User: A phenylalanine near the C-terminus of the human Nischarin PX domain marks one end of the site my two-helix minibinder is designed to cover. How do the two fit together?

Target: REAEPAKEARVVGSELVDTYTVYIIQVTDGSHEWTVKHRYSDFHDLHEKLVAERKIDKNLLPPKKIIGKNSRSLVEKREKDLEVYLQKLLAAFPGVTPRVLAHFLHFHFYE

Starting binder: SAEGARQARIRELKRQLRQLHAILYPLTRRASRANKAIYAIEATGLSEGEKARRAAPFRREYAALSRILRRLERRSQRKMRAVERLRQ

A model of the two together, with the target as the first chain:
Amino acid sequence: REAEPAKEARVVGSELVDTYTVYIIQVTDGSHEWTVKHRYSDFHDLHEKLVAERKIDKNLLPPKKIIGKNSRSLVEKREKDLEVYLQKLLAAFPGVTPRVLAHFLHFHFYE
Amino acid sequence: SAEGARQARIRELKRQLRQLHAILYPLTRRASRANKAIYAIEATGLSEGEKARRAAPFRREYAALSRILRRLERRSQRKMRAVERLRQ
């Protein structure tokens, strides 16, 4: 019934670069879509800023230590956990997207 | 007007960013798949020689895609910075 195009973020892949993983995020806003790359520390920085602004619960971000061994199943779980995190963030702000989240997902450059 | 010209420049930069994304997205997906294939092979119990042999085509593809992506991503970043400067 409500046909408003949702803002979406999906973790569509990852790349192991030297010693850390970069996650590939597909962002959708209506008919536009684009890609953003972030590593876990970028998610942590975003999270701290949102918590400091009292916009979200400090426990929302999966802890770093679940980044375990470099197996395919663990990489896929990490991708899904971070995707769930982003989806929870977008659901928490259905109206105005916080500036730090909009910057993290590059909304200002594509829409 | 000066404000009108600034907004027109921002709109043009955003259009160019969308064009770059149309090129970047499929290449990024291919690079991710090649990278994952390499590390899936490296995680096996195969000998180092067999790992190298099986990973070689994926390493070649990933290297080629990474060169293209680096150039396009730098261009995208320059346009993003230009948008930021125009908004100040």

Expert: The binder's first helix lies across the target's strands, and both helices meet that phenylalanine, Phe109. Every structure and effect on binding described here is computed rather than measured.

User: For the first round, does Y25T/K36H improve affinity?

Expert: No, predicted affinity drops, so the starting design remains the current lead. In the binder's first helix, Tyr25 rests against target Gln26 and hydrogen bonds to it, whereas Thr25 meets Glu33 instead. Binder His36 touches target Glu76 but replaces Lys36's salt bridge to Glu79 with a hydrogen bond. Either substitution could be responsible.

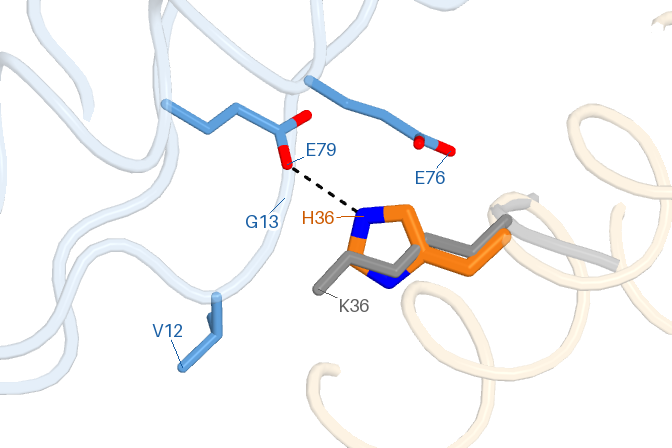
K36H near target Val12, Glu76 and Glu79, with the old binder laid onto the new pose, the old side chain gray, the new one orange and target residues blue. Here and below, any dashes link polar atoms that lie close in one sampled model; some don't hold up in repeat predictions, and the text doesn't count them.

User: True or false: S32V/N35Q would favor binding.

Expert: True, by a large predicted margin, and both carry forward. The binder shifts: Val32 packs against target Val12, where Ser32 bonded to the Ser14 backbone. Gln35 now bonds to that backbone, replacing Asn35's contacts with target Glu15 and Leu16. A nonpolar contact and a longer amide plausibly suit this strand, though their contributions can't be separated.

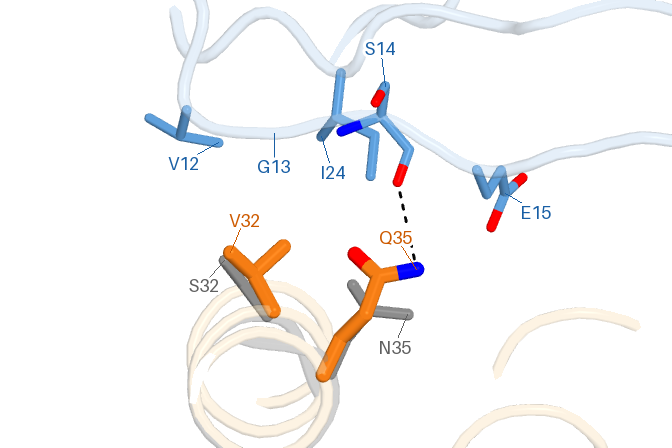
S32V/N35Q near target Val12, Ser14 and Ile24, with the old binder laid onto the new pose.

User: Sort R18W into one of three bins: stronger binder, weaker binder or no change.

Expert: Weaker binder, as modelled. Like Arg18, the first-helix tryptophan lies against target His32 and Tyr110. Elsewhere, binder Lys14 gains a salt bridge to target Glu111, while Tyr39 loses its hydrogen bond to target Arg72. These mixed changes don't clearly explain the drop.

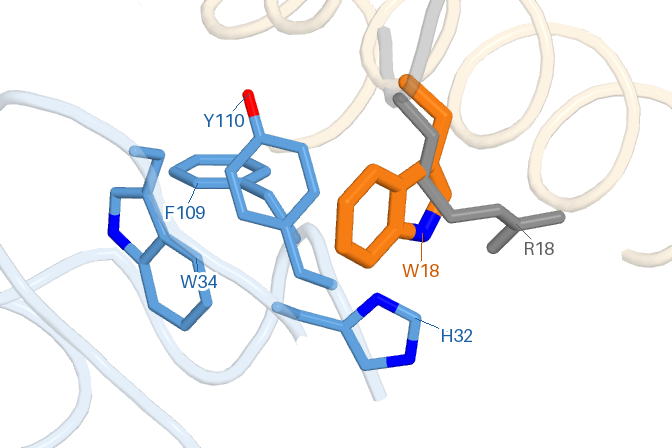
R18W beside target His32, Trp34 and Tyr110.

User: State how Y25F/Y39R alters the interaction.

Expert: It leaves the predicted interaction about the same, so neither is kept. Phe25 retains the ring's packing against target Gln26, Glu33 and Trp34, without the hydrogen bond to Glu33. Farther along the helix, Arg39 forms a salt bridge with target Glu76, but puts positive charge beside target Arg72, the tyrosine's former bonding partner. Gains and losses may cancel.

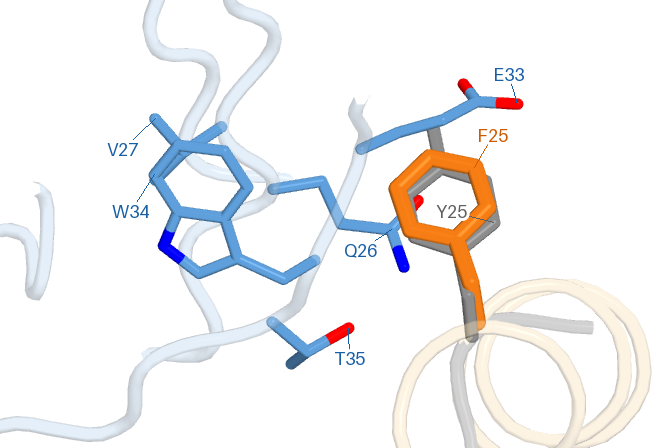
Y25F beside target Gln26, Glu33 and Trp34.

User: Does K36V improve affinity?

Expert: No, computed affinity drops sharply. In the current lead, Lys36 hydrogen bonds to the backbone of target Val12, which a valine side chain cannot do. That loss may matter, but the variant has no reliable placement to inspect.

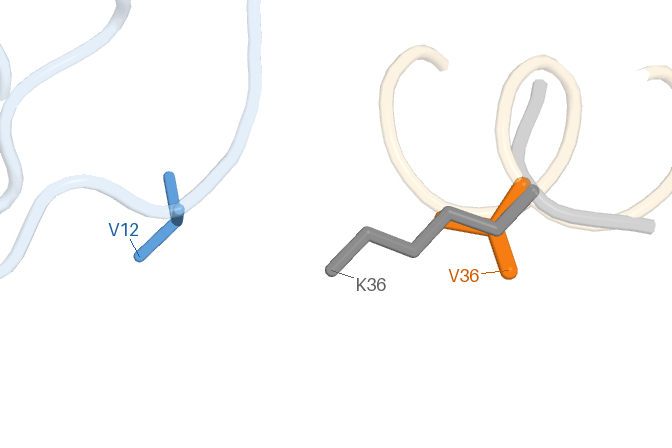
K36V near target Val12.

User: True or false: relative to the current lead, K14S/E84T would favor binding.

Expert: False; binding is expected to be essentially unaffected, and the lead stands. Ser14, in the first helix, still meets target Phe109, and Thr84, in the second, grazes target His103. Both lose their hydrogen bonds to target His108. New bonds, including one from binder Arg18 to the Phe109 backbone, may compensate.

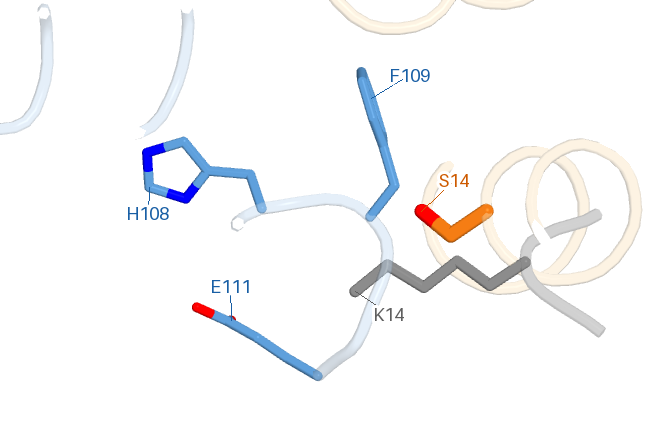
K14S beside target His108, Phe109 and Glu111.

User: Is Y25F alone a stronger binder, a weaker binder or no change?

Expert: A slightly stronger binder by prediction, and it becomes the current lead. The ring stays against target Gln26, Glu33 and Trp34. The hydroxyl's bond to Glu33 goes, and the binder backbone here bonds to Gln26. This suggests that the ring matters more than the hydroxyl.

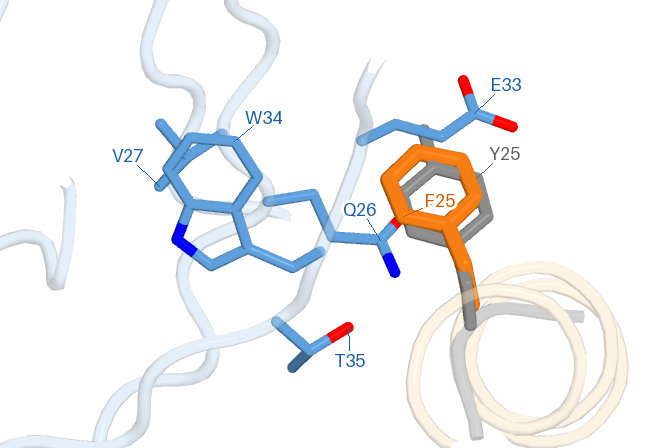
Y25F among target Gln26, Glu33, Trp34 and Thr35.

User: How does H21F/T28N alter the interaction?

Expert: The modelled interaction is greatly diminished, with no dependable pose. Midway along the first helix, His21 packs against target Trp34 and Tyr110 and hydrogen bonds to the latter, while Thr28 only brushes target Ile24, Gln26 and Thr35. Phenylalanine cannot make the histidine's bond, but this round can't assign blame to either substitution.

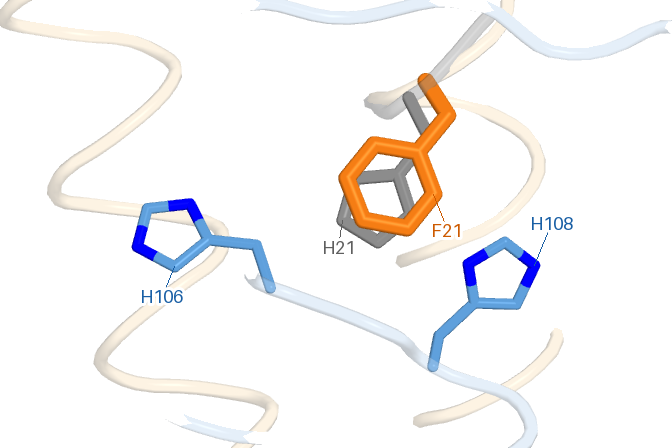
H21F near target His106 and His108, with the old binder laid onto the new pose.

User: Does T28N/E84T improve affinity?

Expert: No, predicted affinity falls steeply, and the binder's placement is again uncertain. Replacing Glu84 removes a partner for target His108, but that was tolerated alongside K14S. Suspicion therefore falls on T28N, shared with the previous round. Perhaps compact threonine fits against the strands better, although no variant isolates it.

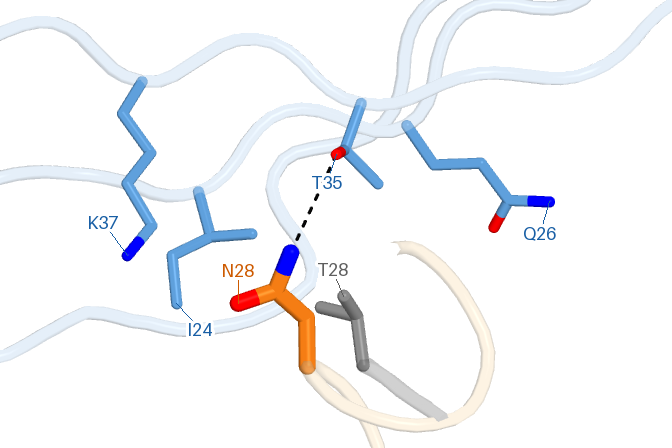
T28N near target Ile24, Gln26 and Thr35.

User: True or false: R70K would favor binding.

Expert: False; computed binding is about the same, so Arg70 stays. Neither side chain makes a lasting target contact from this second-helix position, and the charge is conserved. Binder Leu17 and Tyr39 lose their respective packing with target Phe109 and bond to Arg72, at no evident cost.

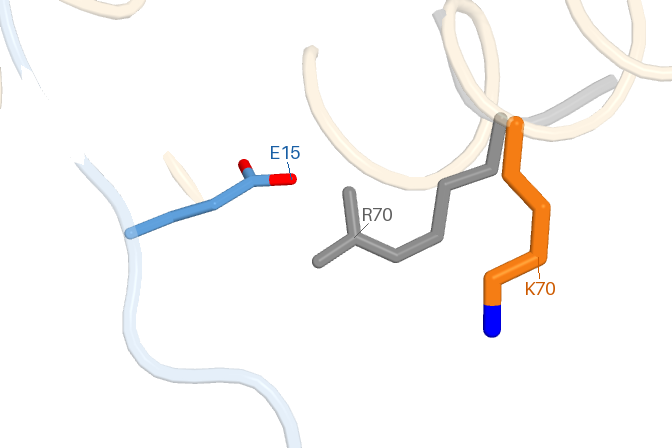
R70K shown with target Glu15.

User: Which bin takes F25A: stronger, weaker or no change?

Expert: Weaker, according to the prediction. Alanine keeps contact with target Glu33 but no longer reaches Gln26 or Trp34. Binder Arg29 picks up a hydrogen bond to Gln26 and a salt bridge to Glu33, apparently too little to replace the ring's broad surface.

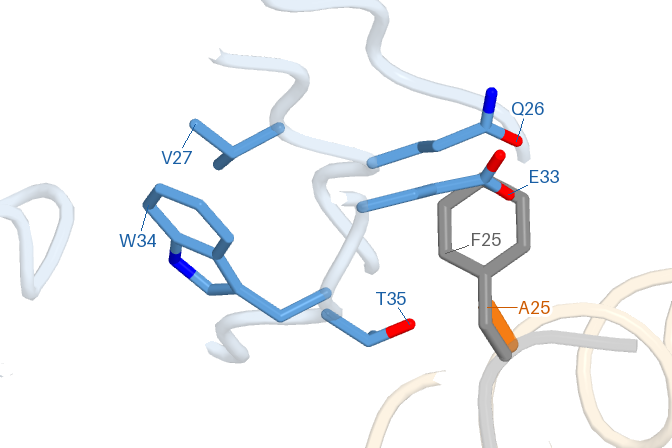
F25A beside target Gln26, Glu33 and Trp34.

User: State how R87N alters the interaction.

Expert: The predicted interaction is slightly enhanced, and Asn87 joins the current lead. At the end of the second helix, Arg87 bonds to the backbone of target His108, whereas asparagine has no persistent contact. Binder Lys14 takes up a bond to that backbone, an exchange that doesn't obviously explain the small gain.

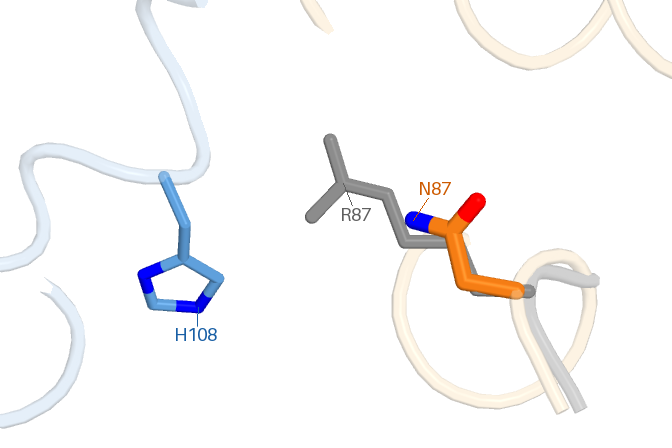
R87N near target His108.

User: Does T28Y/Y39E improve affinity?

Expert: No, modelled affinity drops heavily, and no trustworthy pose emerges. Tyrosine may be too bulky where Thr28 skims the target's strands. Glu39 could complement target Arg72 in charge, but gives up the tyrosine that packs and hydrogen bonds there. Either or both could be costly.

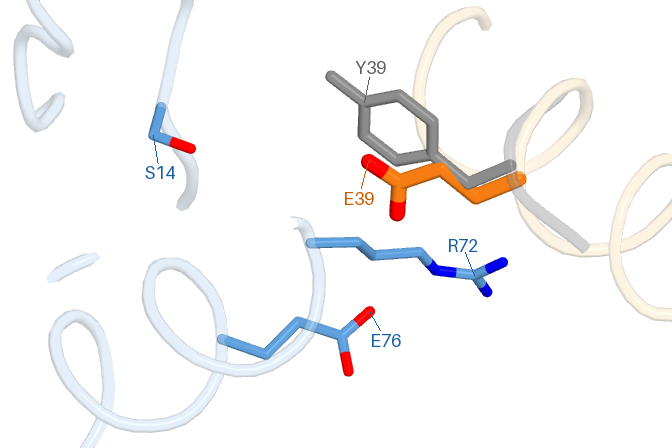
Y39E near target Ser14, Arg72 and Glu76.

User: True or false: F25K would favor binding.

Expert: False; it is predicted to disfavor binding strongly. Lys25 forms a salt bridge with target Glu33, but the ring's packing against Gln26, Glu33 and Trp34 disappears. Binder Val32 and Lys36 also lose hold of target Val12. As with alanine, an ion pair seems a poor replacement for aromatic packing here.

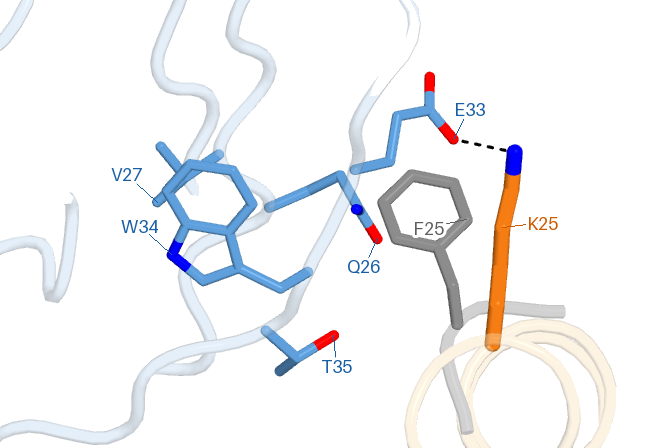
F25K beside target Gln26, Glu33 and Trp34.

User: Sort K14V: stronger binder, weaker binder or no change.

Expert: Weaker binder, as computed. Lys14 bonds to the target's His108 backbone and lies along Phe109, while valine only grazes Phe109 and Tyr110. Serine was tolerated earlier, so length alone is no explanation. That variant kept the Phe109 contact and still carried binder Arg87, which may account for the difference.

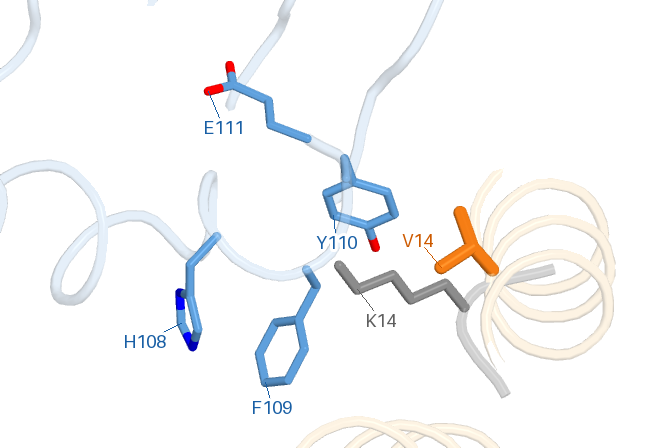
K14V beside target His108, Phe109 and Tyr110.

User: How does E73Q alter the interaction?

Expert: It leaves the expected interaction essentially unaltered, so Glu73 stays. This second-helix residue trades its salt bridge with target Lys37 for a hydrogen bond, suggesting that a neutral polar partner suffices.

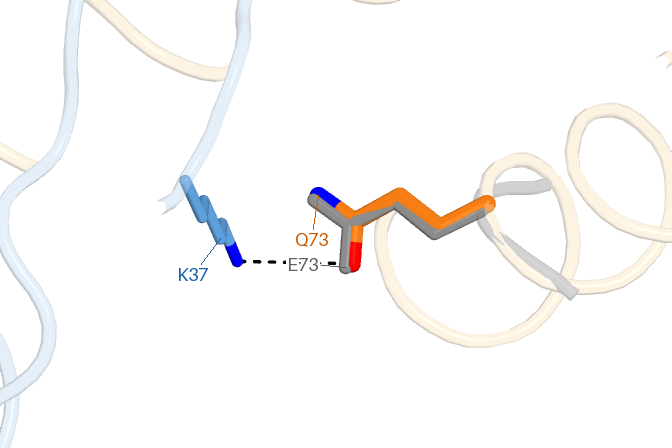
E73Q beside target Lys37.

User: Does L17V/E84D improve affinity?

Expert: Yes, predicted affinity improves, making this the current lead. Val17, in the first helix, keeps leucine's contact with target Phe109, while the shorter Asp84 loses the hydrogen bond to target His108. Binder His21 gains packing and a bond with target His106, and Phe25 reaches target Thr35. A smaller side chain may let the helix settle differently.

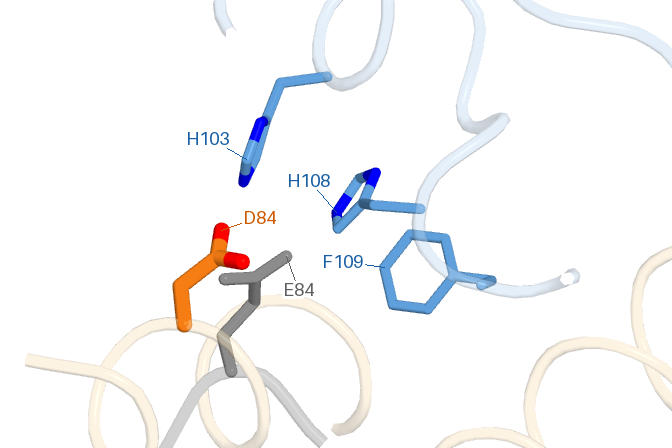
E84D near target His103, His108 and Phe109.

User: True or false: relative to this lead, D84E would favor binding.

Expert: False; modelled binding is about unchanged, so Asp84 stays. Either acid only brushes target His103 and His108. Because restoring glutamate preserves the gain, L17V is the likely source of the previous round's improvement.

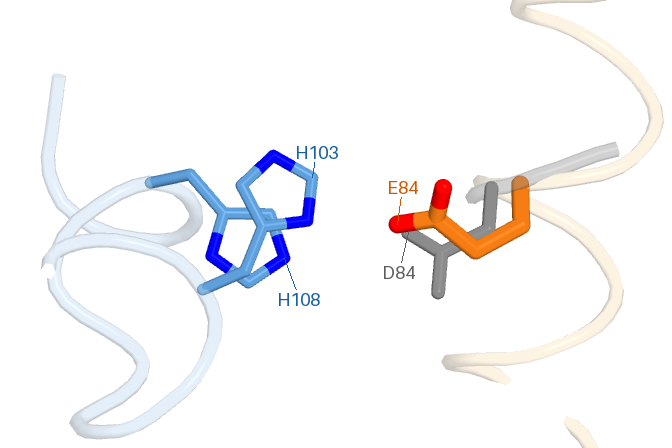
D84E near target His103 and His108.

User: Which design ranks best overall, and what does this target want from a binder?

Expert: The best carries L17V/Y25F/S32V/N35Q/E84D/R87N. Its interface is confidently modelled, and its predicted binding is far better than the starting design's.

Final binder: SAEGARQARIRELKRQVRQLHAILFPLTRRAVRAQKAIYAIEATGLSEGEKARRAAPFRREYAALSRILRRLERRSQRKMRAVDRLNQ

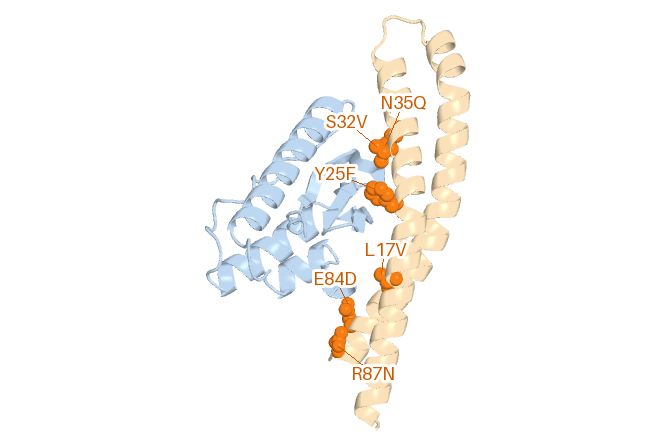
The whole final complex, with the target pale blue, the binder pale orange and side chains that differ from the start as orange spheres.

The predictions favor an interface carried mainly by the binder's first helix. At its center, they prefer an aromatic ring at position 25, phenylalanine slightly over tyrosine, against target Gln26, Glu33 and Trp34. Binder Val32 and Gln35 are favored as a pair, supplying nonpolar packing and a bond to the target's Ser14 backbone, with Lys36 reaching the backbone of target Val12.

Around target Phe109, the preferred design places a compact Val17 alongside Lys14, Met80 and Val83. It also retains Arg18 against target Tyr110, His21 bonding to target His106 and Tyr110, a small Thr28 over the strands, and Tyr39 against target Arg72, though those last three binder positions are never varied alone. Binder positions 70, 73 and 84 tolerate conservative substitutions, and 87 needs no direct contact.

The predictions disfavor a small or positively charged residue at binder position 25, valine at 14 or 36, and tryptophan at 18. With less certainty, since the evidence comes from paired substitutions, they also argue against asparagine or tyrosine at 28, phenylalanine at 21 and glutamate at 39.